User: The target is a DUF1508 domain-containing protein from Larkinella.

Target sequence: MHFLIENVPQFDNQFQFRLMNNAKESILVSRLFTSKEICHMAISATRRAGVEVDNYPIWDLPGNIRFNLFVARDCLLIGAIRYKTIEERDQAIQTVANGIAQATTRDQTFDLPLAA

Starting antibody Fv, numbered sequentially along each chain: VH: EVQLVESGGGLVQPGGSLRLSCAASGFTFSNYWMNWVRQAPGKGLEWVGEIKIKQFRGTTHYAESVKGRFTISRDDSKNSLYLQMNSLKTEDTAVYYCARNGYDFEEDEPYRLPDAPWGQGTTVTVSS VL: DIVMTQTPLSLSVTPGQPASISCKSSQSLEDDLGTIFLNWVLQKPGQSPQRLIYEASNRSSGVPDRFSGSGSGTDFTLKISRVEAEDVGVYYCMQTVGPRTFGQGTKLEIK

Predicted complex (target, then binder):
Amino acid sequence: MHFLIENVPQFDNQFQFRLMNNAKESILVSRLFTSKEICHMAISATRRAGVEVDNYPIWDLPGNIRFNLFVARDCLLIGAIRYKTIEERDQAIQTVANGIAQATTRDQTFDLPLAA
Amino acid sequence: EVQLVESGGGLVQPGGSLRLSCAASGFTFSNYWMNWVRQAPGKGLEWVGEIKIKQFRGTTHYAESVKGRFTISRDDSKNSLYLQMNSLKTEDTAVYYCARNGYDFEEDEPYRLPDAPWGQGTTVTVSS
Amino acid sequence: DIVMTQTPLSLSVTPGQPASISCKSSQSLEDDLGTIFLNWVLQKPGQSPQRLIYEASNRSSGVPDRFSGSGSGTDFTLKISRVEAEDVGVYYCMQTVGPRTFGQGTKLEIK
């Protein structure tokens, strides 16, 4: 799994990061940030917070079996996957918590062209 | 209009037990982590413990001075927070406050409330 | 446990004069995002505590702008630009990084 930093196409100078699994699905999605530097800082904090299962709030309702990751007061990552079973969701949490500290970061952003 | 009201304090002998209650109103109680804080006579504030919301599995944490003797619980259907105190010691003599965490976990963006309201307190006296 | 140390422990101020309270923590209260887990709480005589400042520098609702907080890392300051009689009480800093701990308190009195 790895973190991916992207431009947000709907907003100038807005950036977002995601945690991706090996199937290239988004597991967790960040809020918008005004700089890539803040994204990198938030990713660092996310690696630290994400090793603790207690930081993963859960929802168990049918059709909405999911989790988020609480990183800090102003940084909550939203779960992008809805799981079929509670057992599948709990296993996904454990898989993320076991690997998130070692997840690499990929920058898929671009600066605006200077000579457009 | 946000209110926290503690009750259940009183005089108790060492080794005794007491159960404190905190009634919450004016906000969605189930969205907030809750805390107990105490203040011994003439002393400063001391954190006792916390309880998280059900989305965080209702997890509790305690100060070392009370661990194993005190139990925090909540009943979201009654908007109520509880502190069960067992094996009381004279050093547990204090005013006990309940306090709301400043986060509303229903929001997709965590936000910091400008207020973290405290209750008015209930007095526990442990004396032989 | 994170130890919070306040200075001074007692402060006697002439009305209209400034006051300053220092709080030092045994470890950084700042995370990798720069979020500062430091609150200031006031307990007025005969009242329950109330939060004045959160995240080192943000005033809670209804707190007059004569109160200001600053600091980062392990060093924090609460300032009152012009002390009024209603400001009497005990001021605590509190950390929220882990299990919450409070400073010893600073008692503010009017001369």

Reply: Every structure and outcome discussed here comes from prediction rather than measurement.

User: What happens with lysine in place of heavy-chain Arg57, which hydrogen-bonds to the backbone of target Tyr56 and rests against Ile58?

Reply: Predicted binding is reduced, so the start remains the incumbent. Lysine forms a salt bridge with target Asp54, but the antibody shifts, bringing light-chain Asp31 near the similarly charged target Asp74. Arginine's backbone contact may help set the pose in a way that charge alone cannot.

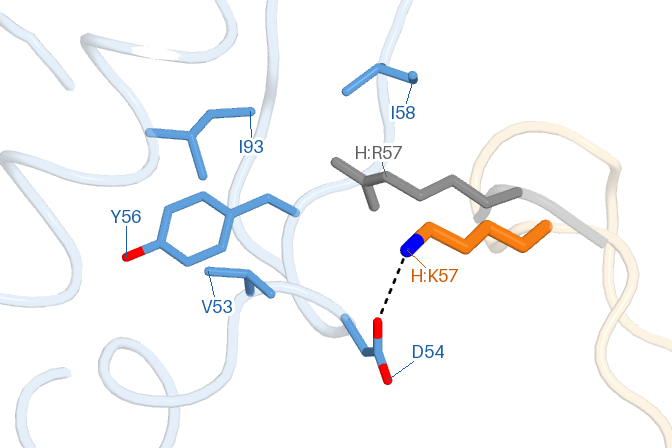
Lysine (orange) in place of heavy-chain Arg57 (gray), with target Asp54, Tyr56 and Ile58 (blue). Dashes in these pictures mark polar contacts in a single prediction; some don't hold up in repeat predictions, and the text doesn't count them.

User: Heavy-chain Phe105 lies against target Phe70. How does tyrosine fare there?

Reply: It ranks lower. The ring still meets Phe70, but heavy-chain Arg112 loses target Arg73, and light-chain Asp32 loses target Ser44. Accommodating the hydroxyl may disturb the fit elsewhere.

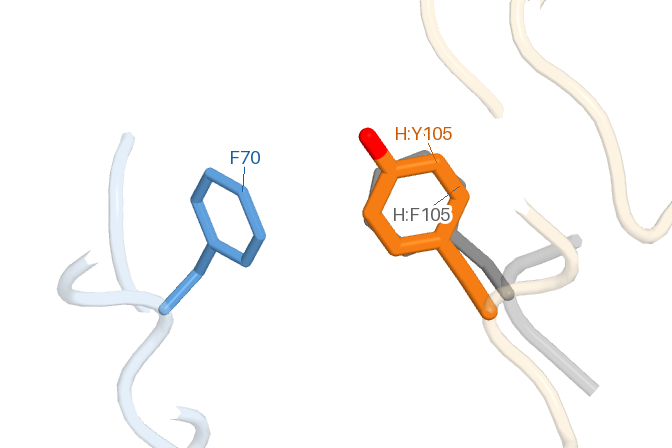
Tyrosine in place of heavy-chain Phe105, with target Phe70.

User: And tryptophan in place of light-chain Leu33, which touches Met41, Ala42 and Ala45 on a target helix?

Reply: Predicted affinity decreases sharply. No reliable pose emerges, so the new contacts are unknown, but tryptophan is plausibly too bulky for this patch.

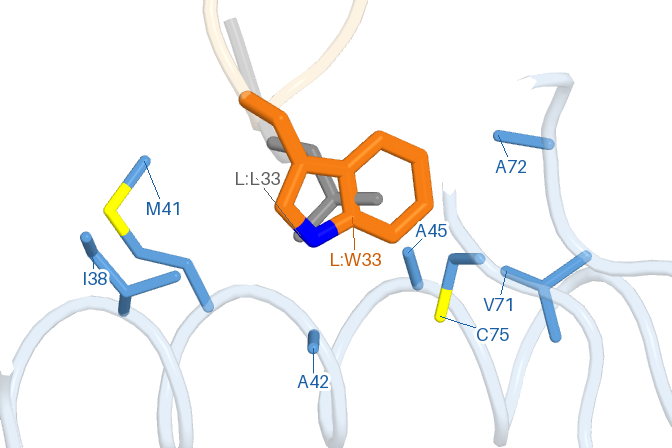
Tryptophan in place of light-chain Leu33, with target Met41, Ala42 and Ala45.

User: Light-chain Asp32 touches target Ser44 and hydrogen-bonds to it. What does arginine do in its place?

Reply: The predicted effect is strongly negative, and the antibody's placement becomes uncertain. A long, positive side chain might be repelled by target Arg48 on the same helix.

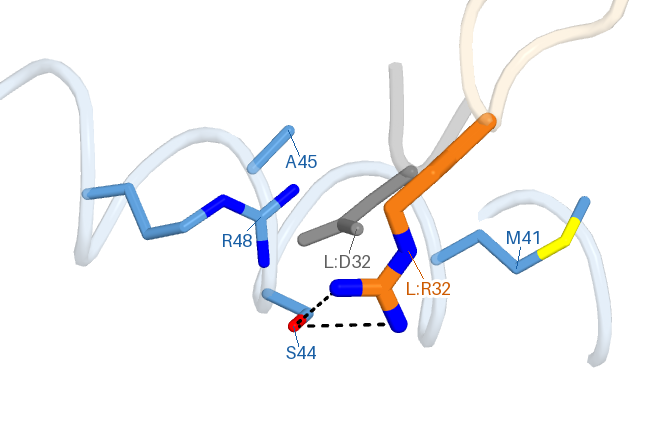
Arginine in place of light-chain Asp32, with target Ser44 and Arg48.

User: Back at target Met41, Ala42 and Ala45, what about alanine in place of light-chain Leu33?

Reply: That ranks far lower, with no dependable model of the complex. Since tryptophan also fares badly, the helix seems to need enough hydrophobic bulk to cover it without crowding it.

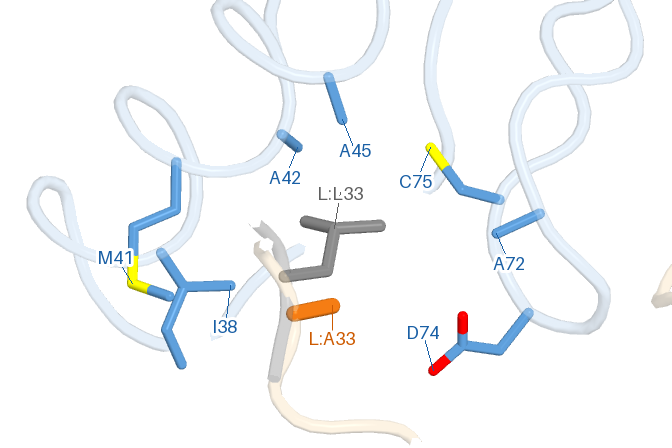
Alanine in place of light-chain Leu33, with target Met41, Ala42 and Ala45.

User: Heavy-chain Phe56 contacts target Asn55, Pro57 and Phe70. How does a swap to glutamate go?

Reply: Predicted binding is greatly reduced, and the pose is unresolved. A carboxylate probably pays heavily for shedding water beside the nonpolar rings of proline and phenylalanine.

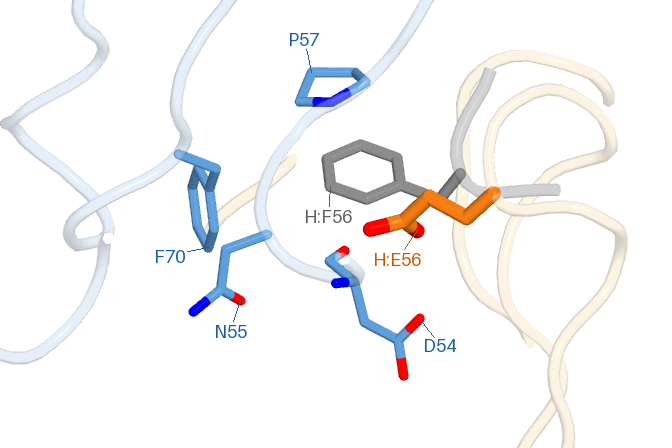
Glutamate in place of heavy-chain Phe56, laid onto the incumbent's pose, with target Asn55, Pro57 and Phe70.

User: What about asparagine in place of light-chain Asp32, the hydrogen-bond partner of target Ser44?

Reply: Predicted affinity decreases steeply, leaving no trustworthy contacts to inspect. Asparagine has a similar size and can still hydrogen-bond, so this round and the arginine swap together suggest that the negative charge matters.

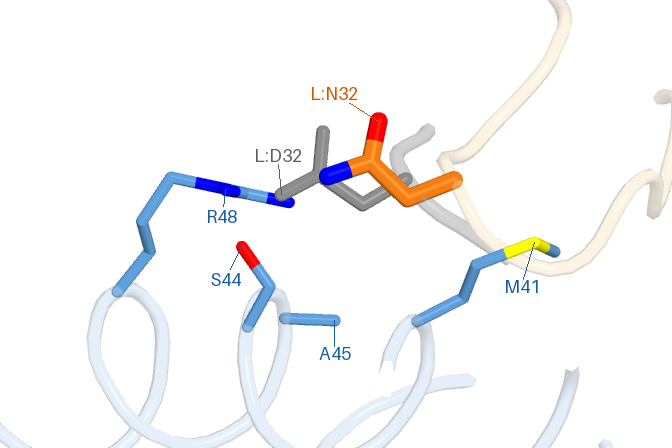
Asparagine in place of light-chain Asp32, with target Ser44 and Arg48.

User: Heavy-chain Gln55 sits against target Pro57 and Trp59, and its backbone hydrogen-bonds to that of Ile58. What if it becomes phenylalanine?

Reply: The variant ranks far lower, and the start is still the incumbent. The complex cannot be modelled with confidence. Perhaps a rigid ring fits poorly where the backbones need to approach each other.

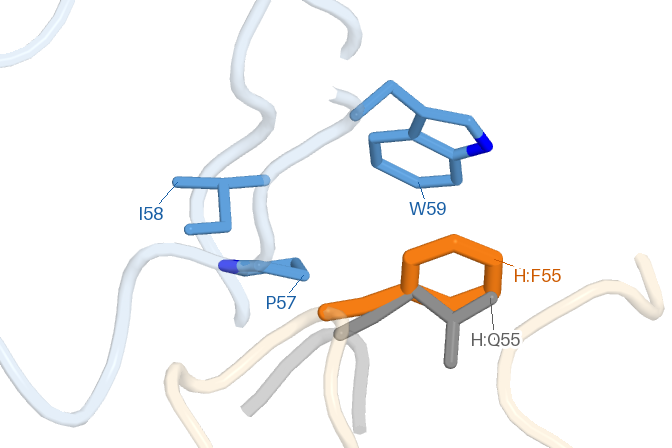
Phenylalanine in place of heavy-chain Gln55, with target Pro57, Ile58 and Trp59.

User: How about glutamate in place of light-chain Phe37, which has no consistent contact with the target?

Reply: Predicted binding is improved, making this the new incumbent. Glu37 forms a salt bridge with target Arg73, which likely outweighs the loss of contact between light-chain Asp32 and target Ser44.

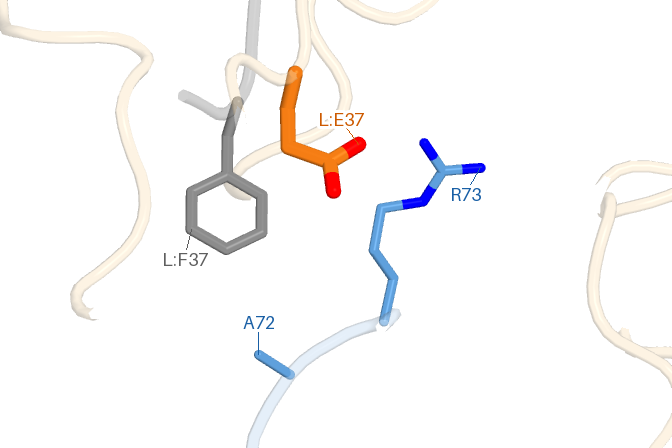
Glutamate in place of light-chain Phe37, with target Ala72 and Arg73.

User: In this incumbent, heavy-chain Tyr103 touches target Phe70 and Arg73 and hydrogen-bonds to the backbones of Arg73 and Asp74. What does phenylalanine do there?

Reply: Predicted binding is essentially unchanged, so the swap is not kept. Phenylalanine retains only the packing against Arg73. The tyrosine's hydrogen bonds apparently bring little net benefit, perhaps because water serves those groups equally well.

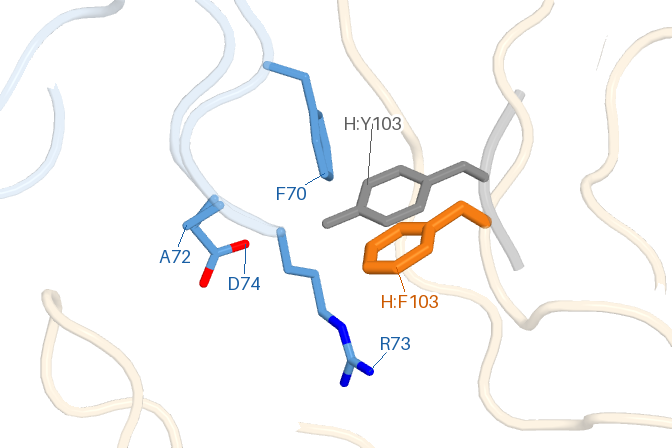
Phenylalanine in place of heavy-chain Tyr103, with target Phe70, Arg73 and Asp74.

User: And tyrosine in place of heavy-chain Phe56, which now rests on target Pro57 and Phe70?

Reply: The predicted effect is negative. Tyrosine keeps those neighbours and also reaches target Asn55, so the contacts do not explain the drop. Partly burying the hydroxyl is a possible cost.

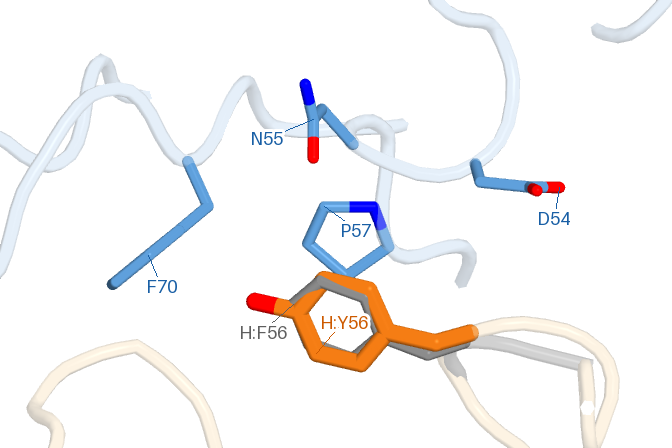
Tyrosine in place of heavy-chain Phe56, with target Asn55, Pro57 and Phe70.

User: Light-chain Glu55 has a salt bridge with target Arg73. How does leucine compare?

Reply: It ranks lower than the incumbent. Leucine touches Arg73 but cannot pair with its charge, which is the likely penalty. Heavy-chain Tyr103 also loses its contact with target Phe70 and its hydrogen bond to the Arg73 backbone.

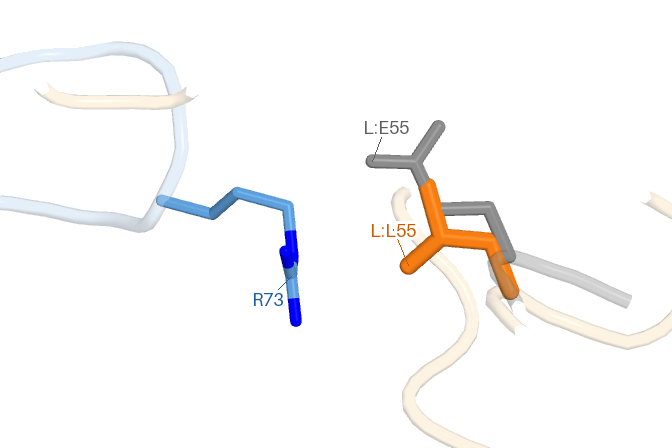
Leucine in place of light-chain Glu55, with target Arg73.

User: What about isoleucine in place of heavy-chain Tyr103, with its contacts to target Phe70, Arg73 and Asp74?

Reply: Predicted affinity increases, and Ile103 joins light-chain Glu37 in the incumbent. Isoleucine touches only Arg73, while heavy-chain Arg112 moves close to that same positive residue, so the contacts offer no clear explanation. Given the neutral result for phenylalanine, a smaller, branched side chain may simply fit the loop better than a ring.

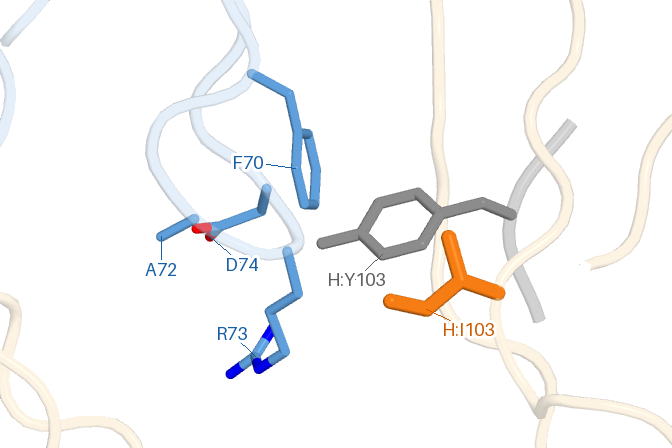
Isoleucine in place of heavy-chain Tyr103, with target Phe70, Arg73 and Asp74.

User: Heavy-chain Pro110 leans on target Leu76. What happens with valine in its place?

Reply: The predicted effect is positive, and the swap is carried forward. Valine keeps Leu76 and also touches target Asp74. Its branched shape, or the release of proline's backbone constraint, may let the loop settle more snugly.

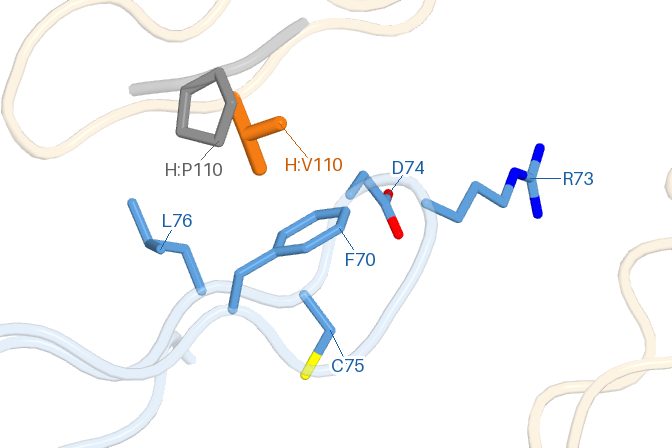
Valine in place of heavy-chain Pro110, with target Asp74 and Leu76.

User: And valine in place of heavy-chain Phe56, currently against target Asn55, Pro57 and Phe70?

Reply: Predicted binding is much reduced, so the incumbent stands. Valine touches target Asp54 and Pro57 but misses Phe70. Heavy-chain Arg57 trades its hydrogen bonds to the backbones of target Val53 and Tyr56 for a salt bridge with Asp90, and new contacts elsewhere do not compensate. Taken with glutamate and tyrosine, this suggests that the position needs a large, wholly nonpolar side chain.

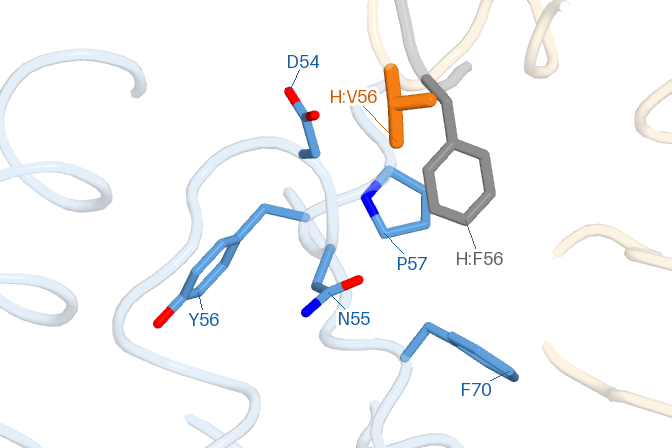
Valine in place of heavy-chain Phe56, with target Asp54, Pro57 and Phe70.

User: Which design comes out best overall?

Reply: The one with glutamate in place of light-chain Phe37, isoleucine in place of heavy-chain Tyr103 and valine in place of heavy-chain Pro110. It ranks far higher than the start, and its interface is confidently predicted.

Its sequence: VH: EVQLVESGGGLVQPGGSLRLSCAASGFTFSNYWMNWVRQAPGKGLEWVGEIKIKQFRGTTHYAESVKGRFTISRDDSKNSLYLQMNSLKTEDTAVYYCARNGIDFEEDEVYRLPDAPWGQGTTVTVSS VL: DIVMTQTPLSLSVTPGQPASISCKSSQSLEDDLGTIELNWVLQKPGQSPQRLIYEASNRSSGVPDRFSGSGSGTDFTLKISRVEAEDVGVYYCMQTVGPRTFGQGTKLEIK

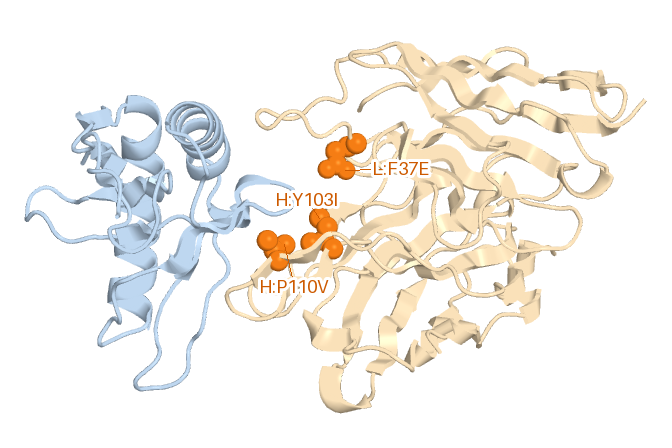
The whole final complex, with the target in pale blue, the antibody in pale orange and the side chains that differ from the start as orange spheres.

User: So what does this target want from a binder?

Reply: Around target Arg73, the predictions favor acidic side chains at light-chain positions 37 and 55. Their salt bridges appear along the way but not in the final model, so the exact pairing is uncertain. Against the same stretch of target, they favor branched, nonpolar residues at heavy-chain positions 103 and 110.

Around target Pro57 and Phe70, they favor keeping heavy-chain Gln55 and Arg57, which engage the target backbone, and the plain rings of heavy-chain Phe56 and Phe105. On the helix, they favor a medium-sized hydrophobic residue, light-chain Leu33, beside a negative one, light-chain Asp32, which pairs with target Arg48 in the final model. That model also has heavy-chain Trp33 against target Phe70, and heavy-chain Glu107 and Asp108 forming salt bridges with target Arg66, though no round tests them.

The predictions argue against adding hydroxyls to heavy-chain Phe56 or Phe105, shrinking or charging Phe56, putting a ring in place of heavy-chain Gln55, making light-chain Leu33 much larger or smaller, and removing the charge of light-chain Asp32 or Glu55. Even a swap as conservative as lysine in place of heavy-chain Arg57 lowers predicted affinity.